# Redesigning a minibinder for 14 kDa phosphohistidine phosphatase

The target was 14 kDa phosphohistidine phosphatase.

Target sequence: MLSLSALGRALCSSSRAWVMAAGGQLSSVPEVELDPDGTFKYILVRVQRGTDEHRDIVRGTADAEFHNHIFEKVNPEMEKLGFVCKCLGGGKIEHNSKDKKIRVFGLSTGYGKADHSVTVEILKRTYKDYEISWSDDKK

Starting minibinder: SDEFMLALFRELMAIGSESRQRYVYRRLSPRDQQRLRRFIIQFMQNDEDEDIPPDVYRRLLALL

The predicted pose of the binder on its target:
């Protein structure tokens, strides 16, 4: 009869190999994570390894009282995967999943205004049947 | 000068790593270090949108 401690050690060894293999590709980082509905803060983040390879990602949620809270969640997650993050600015997103509409606008006073045209190009790859617009307006 | 300080502050805020933030700060002249610290304090006091939590500003100032 195998002991429970012997079984646990064997499983841990297998887990190490999978963790090391899972490190690594920017393509595994989701480009977009947004709440499905509401008007909320968002940030545009550049995720990179080294100087040659990057992916720009969009993150937004009504759970964030501050743009900084979104970045403080995203940054440690990316660092665990071996990436370096830079916040490229922020704004707000109005997302209506019922009408399939997204509006990107506003700024972050602390991080600056994101280039909303970049954000819209990223969003179009995820939300293919949506009407997606941007403006430099605060509202 | 205010535009330069704002750009520098935003560059520091954009960096996710405290060691890299300190590295950037240490390359500034002592005069620019003083100007930047004063700028951050003033920016914090005038952050009407509460876009950055006060403890984040204090942590940044303590790091520098």
């Amino acid at each position: 009869m195998l002991s429970l401690s012997a079984l646990g050690r064997a499983l841990c060894s297998s887990s190490r190999a999978w963790v090391m293999a899972a490190g690594g590709q920017l393509s595994s980082v989701p480009e977009v994570e947004l709440d499905p509905d509401g008007t909320f803060k968002y940030i545009l983040v550049r995720v990179q390894r080294g100087t040659d390879e990057h992916r720009d990602i969009v993150r937004g949620t009504a759970d964030a009282e501050f743009h900084n809270h979104i970045f403080e969640k995203v940054n440690p997650e990316m660092e665990k995967l071996g990436f370096v993050c830079k916040c490229l600015g922020g704004g707000k997103i109005e997302h209506n999943s019922k009408d399939k509409k997204i509006r990107v606008f506003g700024l972050s006073t602390g991080y600056g205004k994101a280039d909303h045209s970049v954000t819209v190009e990223i969003l179009k790859r995820t939300y293919k049947d949506y009407e997606i617009s941007w403006s430099d307006d605060k509202k | 000068s205010d535009e330069f300080m704002l750009a520098l502050f935003r560059e520091l805020m954009a960096i996710g790593s405290e060691s890299r933030q300190r590295y950037v700060y240490r390359r500034l002249s002592p005069r620019d270090q003083q100007r930047l610290r004063r700028f951050i304090i003033q920016f914090m006091q005038n952050d009407e949108d509460e876009d950055i939590p006060p403890d984040v500003y204090r942590r940044l100032l303590a790091l520098l």

All structures and binding outcomes described here were computed, not measured.

## R10→P and D51→P

Binder R10, in the first helix, hydrogen-bonded to the backbone of target T109 and lay against Y111 and G112. Binder D51, in a loop, hydrogen-bonded to target H67 and S108 and the backbone of T109 and G110. With proline at both positions, predicted affinity was lower than at the start. No reliable pose emerged. Proline may have both distorted the helix and removed the loop's side-chain hydrogen bonds.

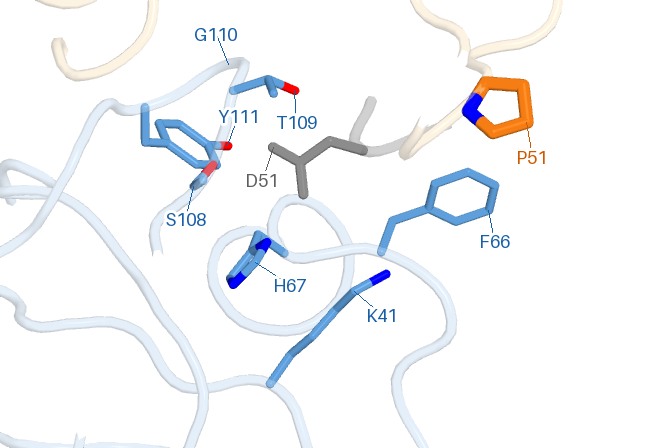
D51→P overlaid on the earlier pose near target H67 and S108, with the old side chain gray, the new one orange and target residues blue. Each close-up shows one of several predicted models, with close polar atoms joined by dashes; the text goes by what most predictions agree on, which may be fewer bonds.

## D47→E and E50→D

In the binder's loop, D47 grazed target T109, and E50 sat near the like-charged target E65. The sequence containing D47→E and E50→D was predicted to bind about as tightly as before and was not kept. E47 hydrogen-bonded to T109, D50 met F66, and binder D51 added backbone bonds to H67 and N68. These brought no evident benefit, and the like charges remained close.

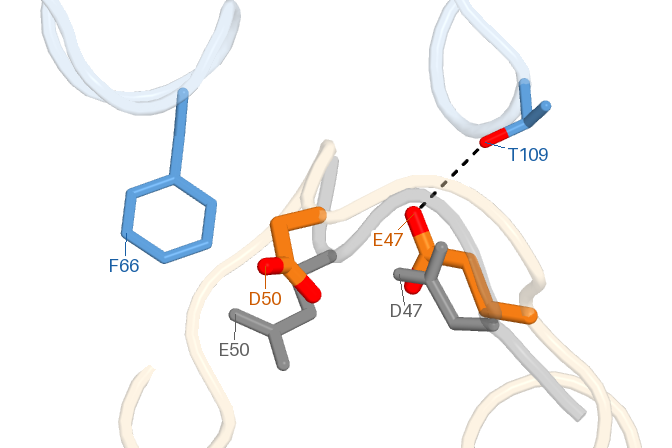
E50→D and D47→E beside target F66 and T109.

## R10→I and A14→L

Binder R10 held the target's T109–G112 loop, while A14 rested on the strand residues K86 and C87, sharing a backbone hydrogen bond with C87. In the variant with isoleucine and leucine, predicted recognition was poorer. Its placement was uncertain. Isoleucine has no side-chain hydrogen-bond donor, and leucine may have crowded the strand.

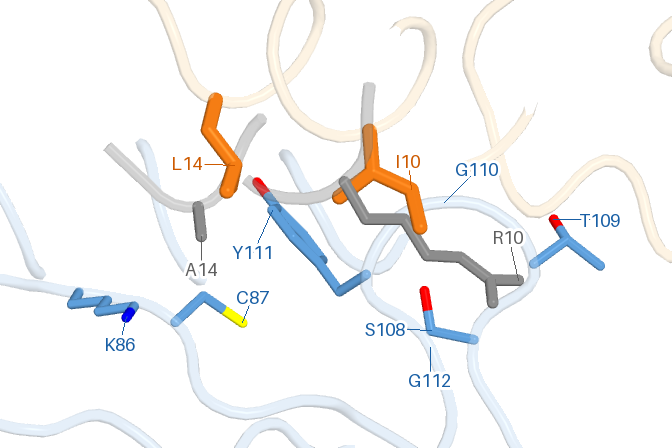
R10→I and A14→L near target K86, C87, T109 and Y111.

## R10→K and F43→W

Binder R10 and F43, the latter in the third helix, both contacted target T109. The modelled verdict on lysine and tryptophan there was a probable loss in affinity. No dependable complex was obtained. Retaining the positive charge was not enough in this pairing, although the larger ring could equally have been responsible.

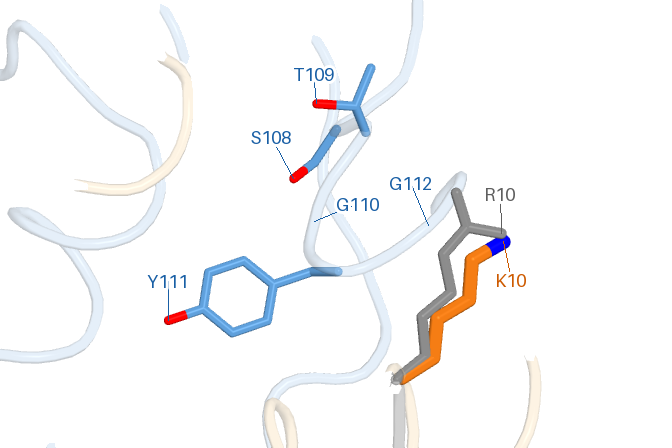
R10→K overlaid on the earlier pose along target S108–G112.

## D47→N and D51→N

Binder D47 only brushed target T109, whereas D51 was hydrogen-bonded around H67 and S108. Carrying both asparagines, the modelled complex appeared less stable than the starting one. Its arrangement could not be established. Asparagine replaces a charged acceptor oxygen with a donor group, which plausibly mattered more at the closely engaged position 51.

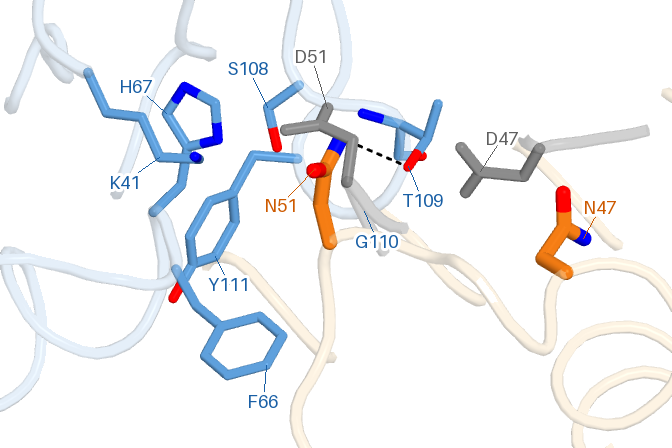
D51→N and D47→N near target H67, S108 and T109.

## R10→N and A14→V

Binder R10 reached the backbone of target T109, and A14 adjoined C87. Once asparagine and valine replaced them, expected affinity fell. The binder found no convincing position. Asparagine may have been too short, and valine, which branches next to the backbone, too wide.

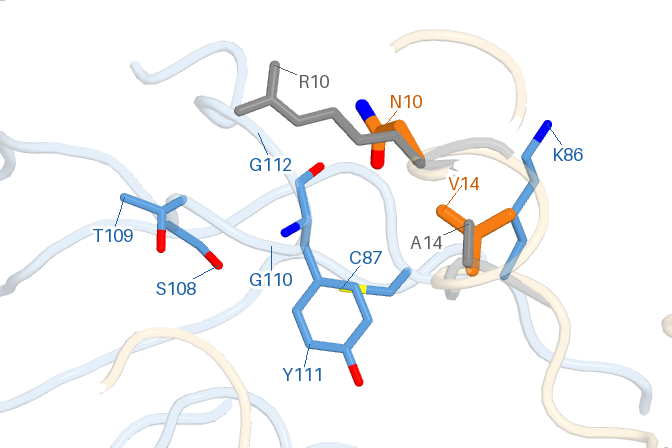
A14→V and R10→N overlaid on the earlier pose near target C87 and T109.

## R10→S and I15→L

Binder R10 lay along target Y111 and G112, and I15, just beyond the first helix, skimmed target F71. The sequence containing serine and leucine was predicted to bind more loosely. No trustworthy pose resulted. Serine's short reach seemed the likelier cause, but the changes were not separated.

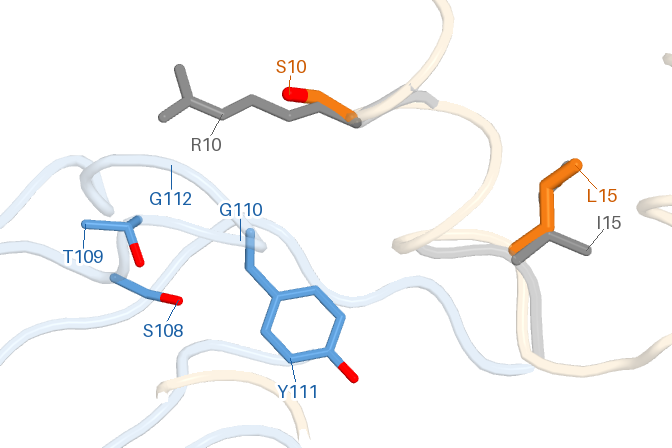
R10→S and I15→L overlaid on the earlier pose near target T109 and Y111.

## A14→I and R20→K

Binder A14 sat against target K86 and C87, and R20, in the second helix, touched target V84. In the isoleucine and lysine variant, computed recognition was weaker. Its contacts could not be assigned. Bulk at position 14 was again a suspect, with the lysine's contribution unknown.

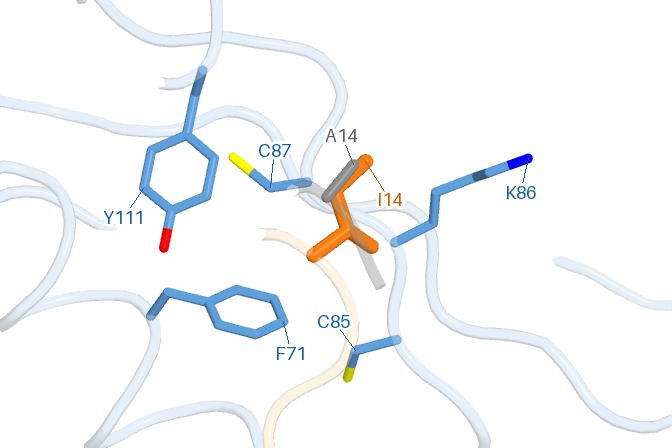
A14→I among target F71, K86, C87 and Y111.

## A14→W and D47→T

Binder A14 bonded through its backbone to target C87, and D47 scarcely met target T109. For tryptophan and threonine, the prediction pointed to a loss in affinity, so the starting design remained the best so far. The pose was unresolved. An indole ring probably could not fit where the two backbones approached so closely.

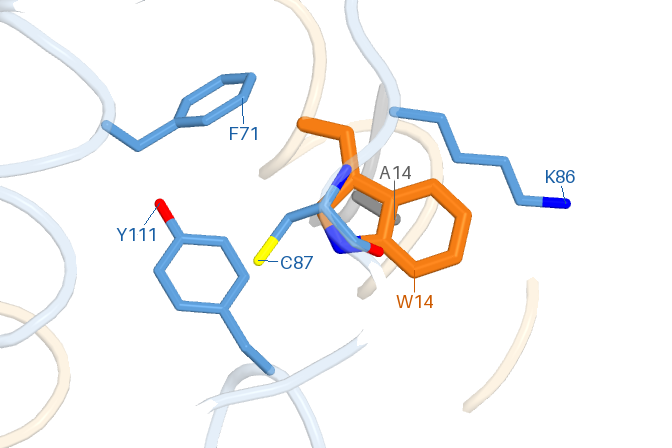
A14→W among target F71, K86, C87 and Y111.

## A14→G and D49→N

Binder A14 pressed against target K86 and C87, while the loop residue D49 lightly touched target T109. Carrying glycine and asparagine, the modelled complex appeared far more stable, and this became the best design so far. G14 gave up alanine's packing but kept the backbone bond to C87, and N49 still only grazed T109. Losing the methyl group may have let the backbone settle against the strand. Removing a charge from the acidic binder loop could also have helped.

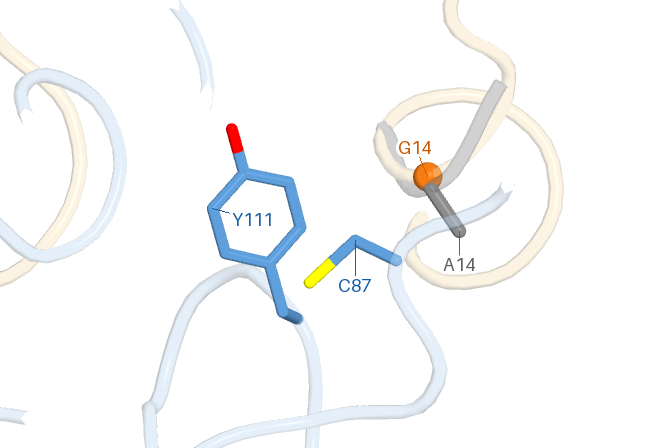
A14→G beside target C87 and Y111, with the old binder overlaid on the new pose.

## F4→Y and P53→V

Binder F4, in the first helix, had no persistent target contact, and the loop residue P53 lay against target F66, N68 and H69. With tyrosine and valine in place, predicted affinity was essentially that of the best design so far, which was retained. Y4 stayed unengaged, V53 touched only N68, and binder D51 lost its bond to G110. Proline's broader packing therefore seemed dispensable.

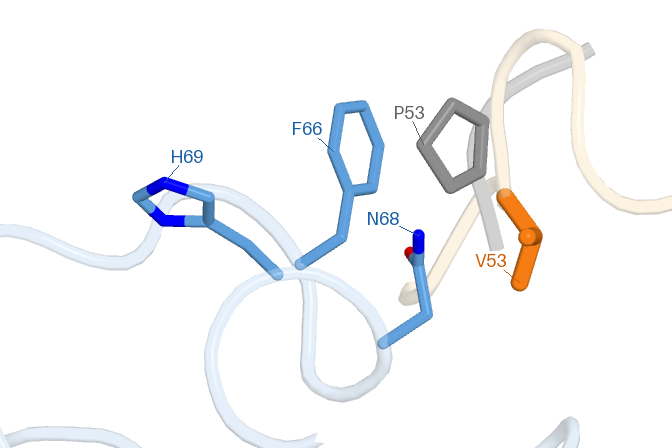
P53→V beside target F66, N68 and H69.

## G14→I and I15→V

Binder G14 bonded to the backbone of target C87, and I15 brushed F71 and C85. The sequence containing isoleucine and valine was predicted to bind far more loosely. No credible pose remained. As in the earlier enlargements, a side chain at position 14 probably obstructed the approach to the strand.

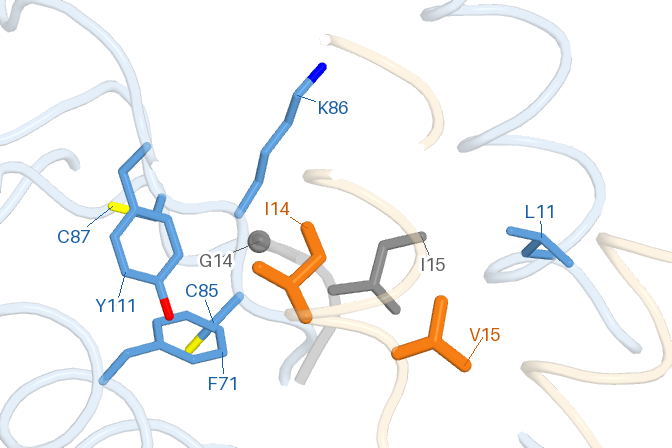
G14→I and I15→V near target F71, C85, K86 and C87.

## F4→R and I52→Y

Binder F4 lacked a lasting contact, while the loop residue I52 nestled against target G110 and Y111. In the arginine and tyrosine variant, predicted recognition was poorer. R4 remained unengaged. Y52 added packing on N68 and hydrogen bonds to the backbone of G110 and Y111, while binder D51 shifted its packing from H67 to G110. The ring may have displaced its neighbor, but the contacts did not clearly explain the loss.

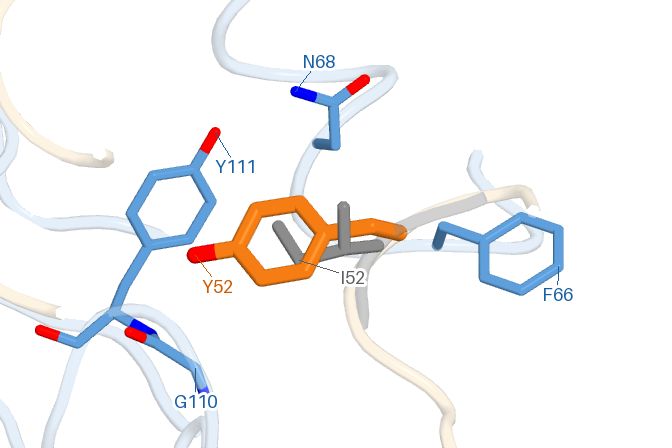
I52→Y among target F66, N68, G110 and Y111.

## F9→Q and P53→K

Binder F9, in the first helix, covered target G110, and P53 met F66, N68 and H69. The computed reading for glutamine and lysine was probably no real difference in affinity, and neither was kept. Q9 made no steady contact, K53 retained F66 and H69, and binder F43 left T109. These packing contacts appeared to be secondary.

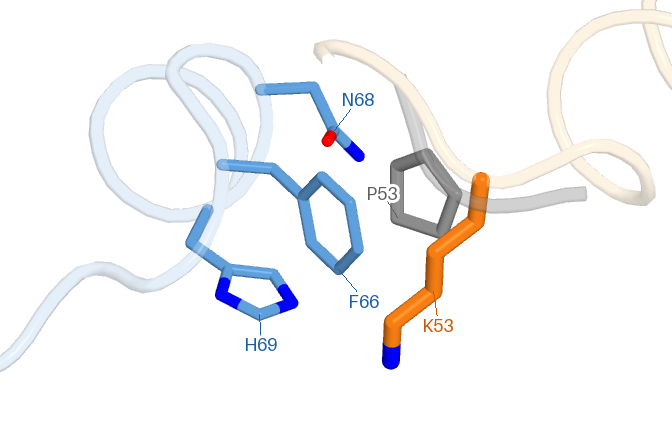
P53→K beside target F66, N68 and H69.

## G14→M and I52→F

Binder G14 met the backbone of target C87, and I52 rested on G110 and Y111. Carrying methionine and phenylalanine, the modelled complex appeared far less stable than the best design so far. M14 contacted F71, K86, C87 and Y111, and F52 added N68. However, the backbone bond to C87 vanished, as did that from binder G16 to target N75, and binder M13 left Y111. The added packing apparently came at the expense of a close backbone fit.

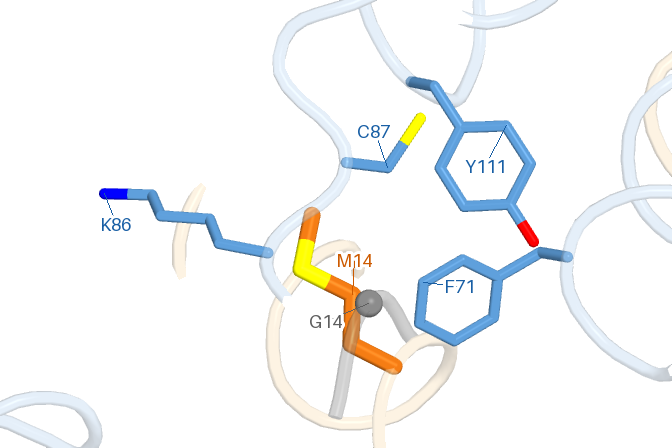
G14→M among target F71, K86, C87 and Y111.

## F4→Y and D51→W

Binder F4 had no stable contact, whereas D51 hydrogen-bonded to target H67, S108 and the G110 backbone. Once tyrosine and tryptophan were introduced, expected affinity was much lower. W51 merely leaned on F66, without any of those bonds. Since Y4 made no contact and had appeared in a neutral design, losing the aspartate was the likely cause.

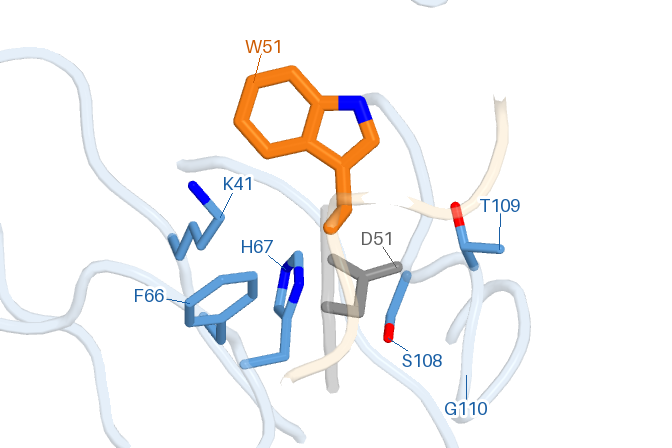
D51→W near target F66, H67, S108 and G110.

## F4→R and R10→Q

Binder F4 stood clear of steady contact, while R10 bonded to the backbone of target T109 and lay against Y111 and G112. The sequence containing arginine at 4 and glutamine at 10 was predicted to bind more tightly and became the best design so far. Q10 preserved those contacts, suggesting that reach and hydrogen bonding mattered more than charge. R4 stayed unengaged, and binder E11 lost its salt bridge to target K86. The contacts did not explain the gain, and neither change could be credited alone.

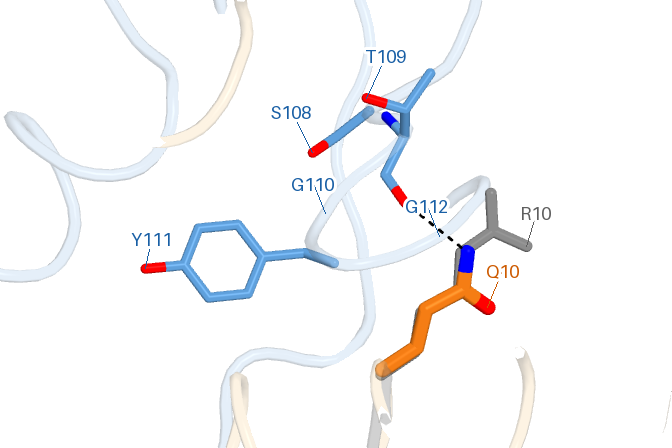
R10→Q along target S108–G112.

## S17→G and I52→V

The binder loop residue S17 grazed target E79, and I52 fitted against N68, G110 and Y111. In the glycine and valine variant, predicted recognition was about the same, and the changes were not kept. G17 skimmed N75 and E79, and V52 only brushed F66 and G110. Binder M13 gained G110, while G16 lost its bond to N75. Tight packing at position 52 seemed unnecessary.

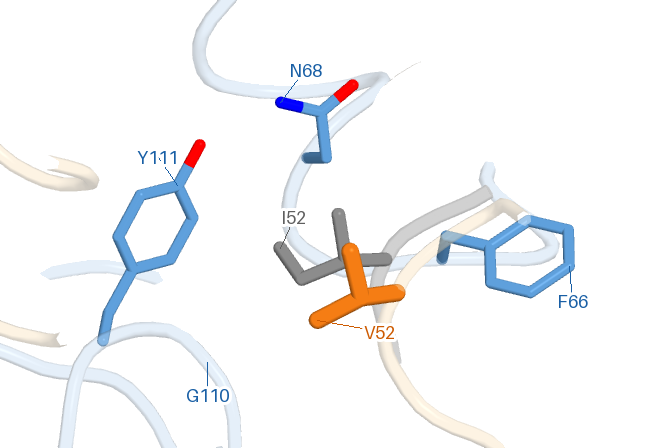
I52→V among target F66, N68, G110 and Y111.

## What the target wants from a binder

The best design overall carried F4→R, R10→Q, A14→G and D49→N, and was predicted to bind far better than the start.

Final sequence: SDERMLALFQELMGIGSESRQRYVYRRLSPRDQQRLRRFIIQFMQNDENEDIPPDVYRRLLALL

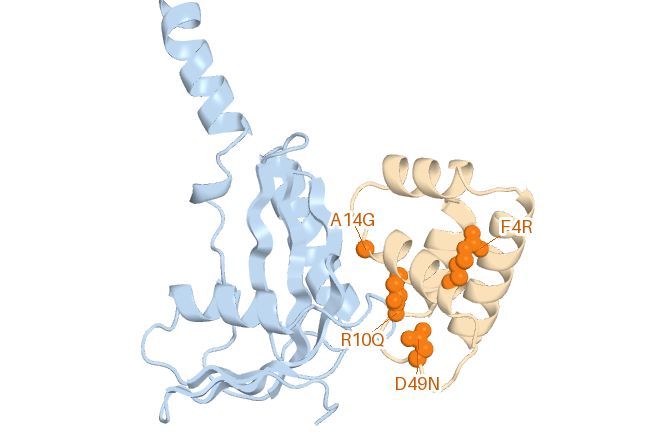
The final complex, with the target pale blue, the binder pale orange and side chains differing from the start as orange spheres.

The predictions favored a close backbone approach to the target's strand, with binder G14 bonded to C87 and G16 to C85 and the nearby helix residue N75. Glycine at 14 appeared to suit this best, and every design with something larger than alanine there fared worse.

They also favored polar anchors at the target's S108–G112 loop. Binder position 10 suited a long hydrogen-bond donor, glutamine or arginine, reaching the T109 backbone. Position 51 suited aspartate, bonded to H67, S108 and G110. Designs with proline, isoleucine, lysine, asparagine or serine at 10, or proline, asparagine or tryptophan at 51, all declined, though each also carried a second change.

Around these anchors, binder M13 covered target Y111, N49 hydrogen-bonded to T109, and R59 formed a salt bridge with E72. Positions 9 and 53 appeared tolerant, while 52 favored isoleucine or valine over an aromatic ring. Overall, the predictions favored preserving the anchoring hydrogen bonds and avoiding bulk that could disturb them.